# Mutating a nanobody against a bacterial DUF2750 domain-containing protein

The target is a bacterial DUF2750 domain-containing protein: MSEFAHDPSFQRFVEEAKTEGVVWTLADGEDLLVVESVEFEETDVMPFWSNKADAQAHCSDEWENYKPEAIPLDVFCEGWLKEMYDDGVLIGTNWDESLNGPEVEPRELLEALALLQ

The starting nanobody, numbered sequentially like the target: EVQLVESGGGLVQPGGSLRLSCAASGFDMSFYAMSWVRQAPGKGLEWVAVIGRRGKSTDYVDSVKGRFTISRDNAKKSLYLQMNSLRAEDTAVYYCARNRFGGTSRNVAALSVRGQGTLVTVSS

The two are predicted to dock like this:
Amino acid sequence: MSEFAHDPSFQRFVEEAKTEGVVWTLADGEDLLVVESVEFEETDVMPFWSNKADAQAHCSDEWENYKPEAIPLDVFCEGWLKEMYDDGVLIGTNWDESLNGPEVEPRELLEALALLQ
Amino acid sequence: EVQLVESGGGLVQPGGSLRLSCAASGFDMSFYAMSWVRQAPGKGLEWVAVIGRRGKSTDYVDSVKGRFTISRDNAKKSLYLQMNSLRAEDTAVYYCARNRFGGTSRNVAALSVRGQGTLVTVSS
Repeated sequence: MSEFAHDPSFQRFVEEAKTEGVVWTLADGEDLLVVESVEFEETDVMPFWSNKADAQAHCSDEWENYKPEAIPLDVFCEGWLKEMYDDGVLIGTNWDESLNGPEVEPRELLEALALLQ
Repeated sequence: EVQLVESGGGLVQPGGSLRLSCAASGFDMSFYAMSWVRQAPGKGLEWVAVIGRRGKSTDYVDSVKGRFTISRDNAKKSLYLQMNSLRAEDTAVYYCARNRFGGTSRNVAALSVRGQGTLVTVSS
């Protein structure tokens, strides 16, 4: 069972992503947003949201030039997550306006998304 | 299954031109940046060019800037490399490649899938 199995923001991400069939990250043109982990040195995190409005709420201040980018759930699970695992990149799931929220390993997220199949 | 198939290679004289094509299948190309890489005889892989998911962002290794143009047509699931003013040092097997999770990295290690290649020989 994932470390985040009882985290409400993680649970909402999983439920809404499966319902909507899409997840949202941020892009500035063709450049995707990547940030440094707050928990692990030398580790990249890509934040994702389970709805467009939450992603859009972060397009301000230092991220004012970013826009929500929709990624179909099948592309995310079958392509992107597997490659993020290989590269040691973590996923931020439904971070709040203060950028608080989980940094999830790709395998844990993929398992959670598959279990709700 | 994910496949990349290159074509358009051949023998050309210095100063000549060639256009390489790459046919992609088994994945939605519009969610991935794409690259051309090459391998000269007896050498390692060299990154040549990258193009972003929507074809708006491109980058090139310095030795080909101004001579090579990368382009894509997502509706046709195709990637192209127009090579002008070819030189002997451009002789290589050219590979079409998919970048990892949509990133536009200039690093060959950031490529997730590579085709079988097409040979370009530039010789007098």

Every structure and every verdict on binding here comes from a prediction, not a measurement.

## CDR2 and the middle of CDR3

Step 1 makes two binder mutations, R53->L in CDR2 and F101->H in CDR3. R53 hydrogen-bonds to target E30, rests against L32 and forms a salt bridge with E69, while F101 lies among target M46, W80, E83, M84 and D87. Predicted affinity falls sharply, so the starting sequence remains the working design. The variant cannot be placed reliably on the target. Losing a charge pair and weakening a hydrophobic contact could both hurt, but their effects cannot be separated.

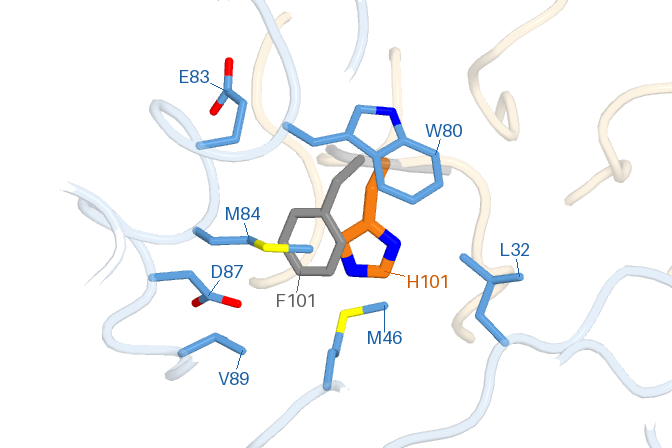
F101->H near target M46, W80, E83, M84 and D87, with the old side chain in gray, the new one in orange and target residues in blue. Each close-up shows one of several predicted models, with close polar atoms joined by dashes; the text follows the consensus of the predictions, so the two can differ.

Step 2 tries G103->R in CDR3, where the glycine has no lasting contact with the target. The modelled interface improves, and the mutation is kept. R103 forms a salt bridge with target D44, while binder R100 loses its bridge to target D86. A long, positive side chain probably helps by reaching an acidic group that glycine cannot.

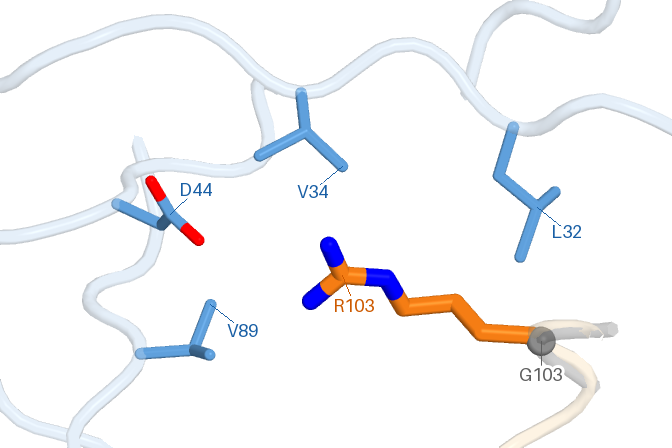
G103->R with target L32, V34, D44 and V89.

Step 3 moves next door with G102->F, replacing a glycine that only grazes target L32 and W80. The result is a large decrease in predicted affinity, and G102 stays. The new ring sits against target L32, M46 and W80, but binder F101 loses target M46, and binder R53 loses target L32 and a backbone hydrogen bond to E30. The ring seems to compete for surface that its neighbours already use.

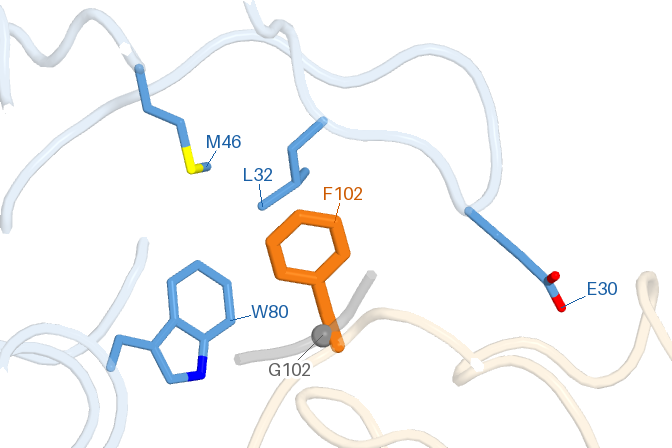
G102->F with target E30, L32, M46 and W80.

In step 4, R103->Y replaces the arginine paired with target D44. The modelled interface deteriorates badly, so R103 is retained. Tyrosine makes no salt bridge and only brushes target V34, which suggests that the arginine's advantage comes from charge more than size.

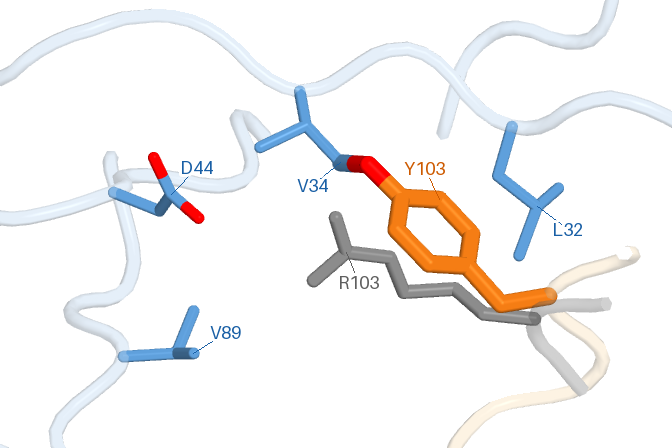
R103->Y beside target L32, V34, D44 and V89.

## The loops around target E30, W80 and E83

Step 5 combines Y32->M in CDR1, G52->H and R53->D in CDR2, and G102->M. Y32 leans on target W80, G52 skims target E30, R53 engages target E30, L32 and E69, and G102 lies at the edge of target L32 and W80. Predicted affinity falls steeply, and all four are discarded. No dependable binding arrangement emerges. An aspartate facing acidic E30 and E69 is a plausible cause, as is crowding where the glycines were, but neither is isolated.

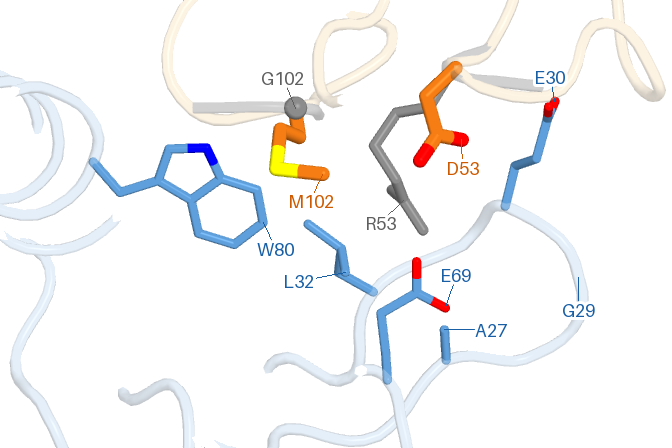
R53->D and G102->M, laid onto the earlier design's pose, with target E30, L32, E69 and W80.

Step 6 pairs N99->S with R100->I in CDR3. N99 hardly reaches target E83, while R100 lies against target E83 and D87 and forms a salt bridge with the latter. Predicted affinity rises, and both mutations enter the working design.

S99 remains marginal to the interface. I100 nestles against W80, E83 and M84 on a target helix, and its backbone hydrogen-bonds to E83. Binder F101 gives up that bond and its contact with target W80, and gains target V34 and V89. Isoleucine may suit the nonpolar part of this helix better than arginine does, although this step cannot divide the credit between the mutations.

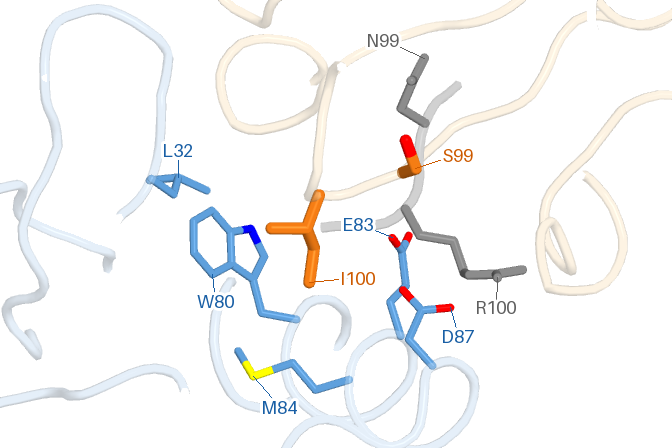
R100->I and N99->S with target W80, E83, M84 and D87.

Step 7 tests F31->N in CDR1. The phenylalanine covers target P72 and V75, and its backbone hydrogen-bonds to target W80. A large fall in predicted affinity follows, and F31 stays. The variant has no trustworthy placement from which to read contacts. A small, polar amide is probably a poor substitute for a ring over proline and valine.

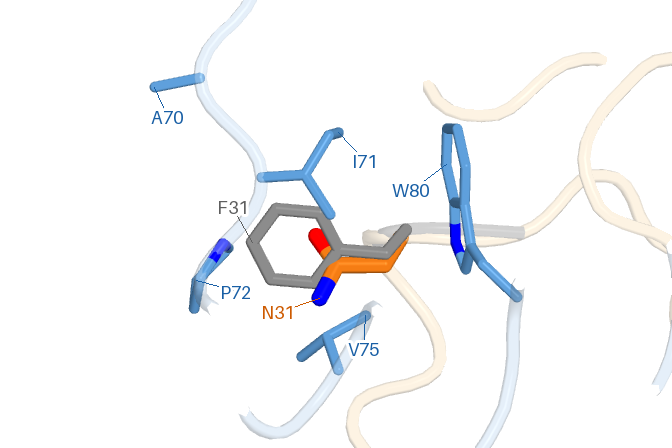
F31->N, laid onto the earlier design's pose, with target I71, P72, V75 and W80.

## The flanks of CDR2 and CDR3

Step 8 makes L111->V late in CDR3, at a residue with no persistent target contact. Predicted affinity is essentially unchanged, and the working design keeps leucine. Valine also stays clear of the target, which probably explains the neutral result. Binder F101 loses its contact with target V89 at no evident cost.

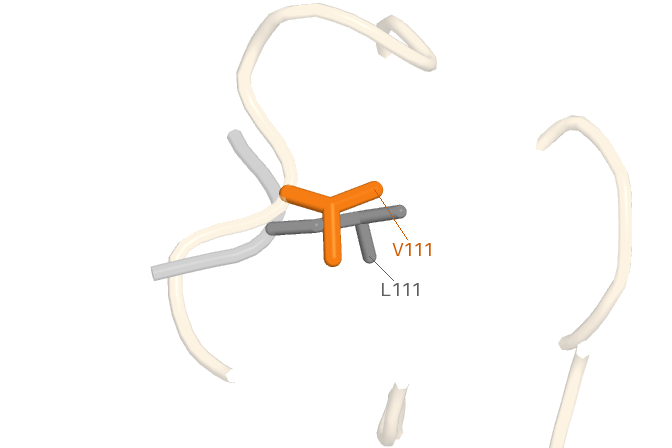
L111->V, with no target residue close enough to be drawn.

Step 9 brings together K56->E and T58->K in CDR2 with R106->G and L111->V in CDR3. Of the old residues, only K56 steadily touches the target, lying against E30 and hydrogen-bonding to it through the backbone. The modelled interface improves, and all four are carried forward.

E56 keeps those contacts despite placing a negative charge near target E30, and the other three still make no lasting contact. Binder R54 regains a hydrogen bond to the backbone of target G29, lost in step 6, while binder F101 leaves target V89. These contacts do not clearly explain the gain, and no single mutation can claim it.

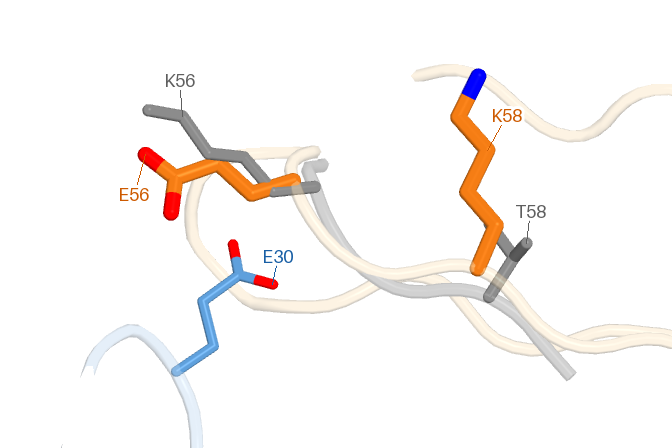
K56->E and T58->K with target E30.

Step 10 restores a starting residue with S99->N, where the serine makes only glancing contact with target E83. Predicted affinity decreases, so S99 stays. Asparagine touches E83 just as lightly, and binder F101 regains target V89, so direct contacts do not account for the loss. The smaller serine may better accommodate the shape of the loop, and may therefore have contributed in step 6.

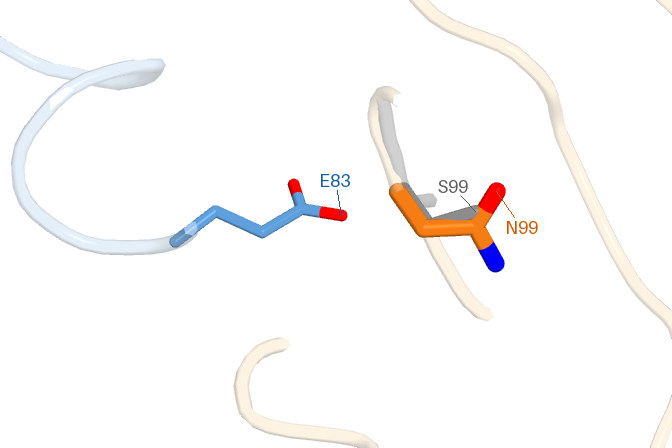
S99->N with target E83.

## The target's acidic patch and helix face

Step 11 introduces Y32->W, R54->K, S99->R and F101->P. Y32 touches target W80, S99 grazes target E83, and F101 rests on target V34 and M46. R54 hydrogen-bonds to target G29 and E30 and pairs with E69. The modelled interface deteriorates severely, and the set is dropped.

W32 spreads over target G79, W80 and E83, P101 meets target L32 and W80, and R99 finds no stable partner. K54 holds target E30 but loses G29 and E69, and binder R53 loses its hydrogen bonds to E30 and its contact with L32. The loosened CDR2 and the missing ring at 101 are likely contributors, though not separable ones.

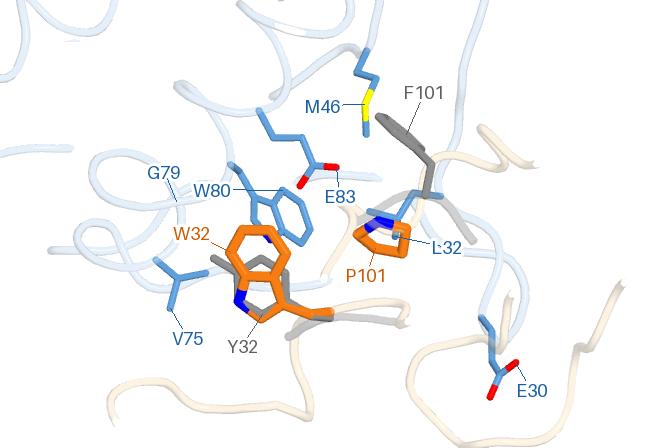
F101->P and Y32->W with target L32, M46, G79, W80 and E83.

Step 12 applies R54->Q and F101->P, replacing the arginine that engages target G29, E30 and E69 and the ring on target V34 and M46. Predicted affinity falls far below that of the working design, and neither is kept. Q54 retains only target E30, P101 again contacts target L32 and W80, and binder I100 loses its backbone hydrogen bond to target E83. Neither lysine nor glutamine has reproduced the arginine's contacts, but both come with P101, so a proline-distorted CDR3 could also explain both results.

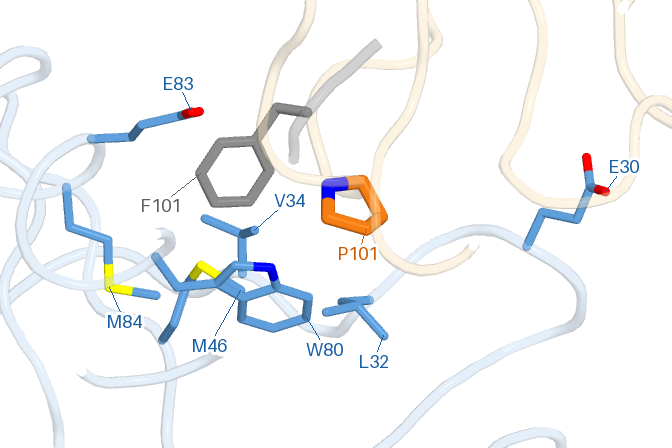
F101->P with target L32, V34, M46 and W80.

Step 13 tries S99->I alone, at the serine on the fringe of target E83. There is a marked decrease in predicted affinity, and serine is retained. Isoleucine still scarcely touches E83. Binder F101 picks up target V89, but binder I100 loses its backbone bond to target E83, and binder R53 loses a hydrogen bond to target G29. Together with step 10, this suggests that larger side chains at 99 disturb how the loop sits.

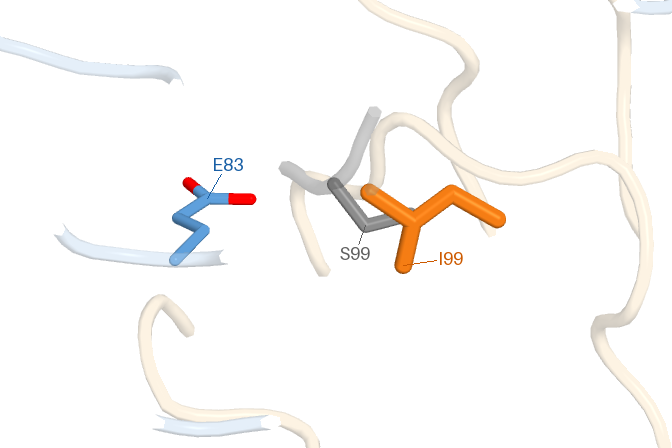
S99->I beside target E83.

Step 14 couples I100->P with F101->W. I100 lies against target W80 and E83, with a backbone bond to E83, and F101 contacts target V34 and M46. The modelled interface deteriorates greatly, leaving the working design as it is.

P100 loses W80 and the hydrogen bond, consistent with proline having no backbone NH to donate. W101 spans target L32, V34, M46, W80, E83 and M84, and hydrogen-bonds to E83 and D87. Either this wider footprint fails to make up for the proline, or the bulky indole is itself a burden.

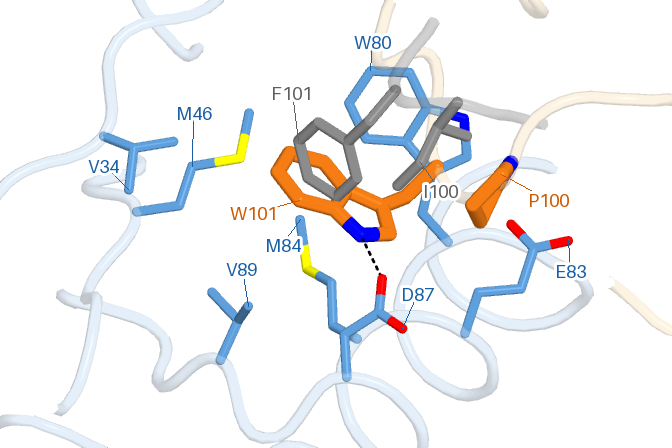
F101->W and I100->P, with the old binder laid onto the new pose, near target V34, M46, W80, E83 and D87.

Step 15 alters CDR2 with R53->M, R54->G, E56->D and S57->K. All four old residues hydrogen-bond to target E30, and both arginines also bond to target G29 and pair with E69. Predicted affinity decreases sharply, and none is adopted.

M53 lies against target L32 and W80, while G54, D56 and K57 keep backbone bonds to target E30. K57 adds a salt bridge with target D31, but the bridges to E69 are gone. The new charge pair probably cannot replace the network the arginines provide.

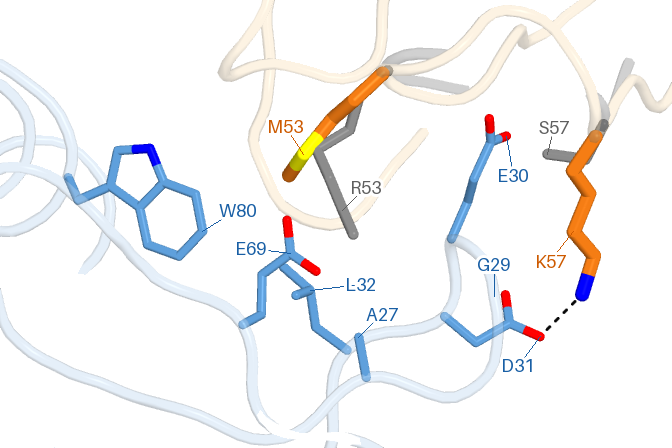
R53->M and S57->K with target E30, D31, L32, E69 and W80.

Step 16 combines R53->H, G55->N, I100->H and F101->Y. R53 engages target G29, E30, L32 and E69, and the G55 backbone bonds to target E30. I100 sits on target W80 and E83, and F101 on target V34 and M46. Predicted affinity falls by a wide margin, and the working design stands.

H53 touches target E30 and has a hydrogen bond to E69 in place of the salt bridge, while N55 keeps the backbone bond. H100 leaves target W80, Y101 leaves target V34 for the helix, and both hydrogen-bond to target D87. These polar contacts may be a poor trade for the charge at 53 and the nonpolar side chain at 100, though individual effects are unresolved.

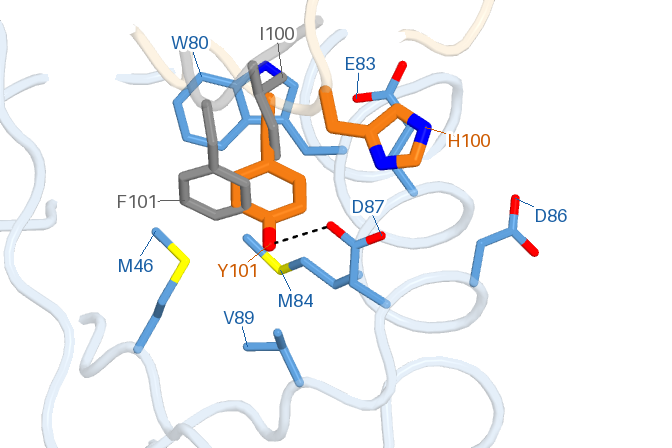
F101->Y and I100->H, with the old binder laid onto the new pose, near target M46, W80, E83, M84 and D87.

## The whole interface

The best design is the one from step 9, carrying K56->E, T58->K, N99->S, R100->I, G103->R, R106->G and L111->V. Its interface is confidently modelled, and its predicted affinity is far above that of the start.

Final sequence: EVQLVESGGGLVQPGGSLRLSCAASGFDMSFYAMSWVRQAPGKGLEWVAVIGRRGESKDYVDSVKGRFTISRDNAKKSLYLQMNSLRAEDTAVYYCARSIFGRTSGNVAAVSVRGQGTLVTVSS

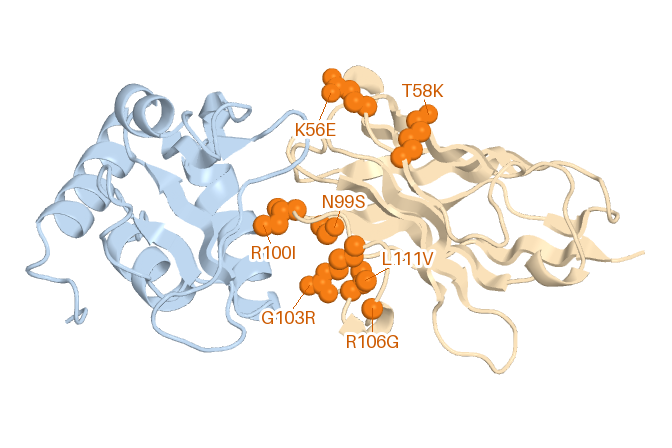
The final complex, with the target in pale blue, the binder in pale orange and the side chains that differ from the start as orange spheres.

The predictions favor a binder whose CDR2 backbone, from 53 to 57, cradles target E30, with arginines at 53 and 54 reaching target G29 and E69. They also favor hydrophobic side chains alongside this polar site: F31 on target P72 and V75, Y32 on target W80, I100 on target W80 and E83, and F101 on target V34 and M46. Of these, only F31 is tested alone, so the others rest on modelled contacts and combined mutations.

Within CDR3, single mutations favor serine at 99, glycine at 102 and arginine at 103, although the bridge from R103 to target D44 is not among the final model's contacts. The predictions argue against bulk at 99 or 102, a small polar residue at 31, and combinations that remove the CDR2 arginines or put proline at 100 or 101. Added contacts are no guarantee of higher predicted affinity, especially when they displace those that neighbouring residues already make.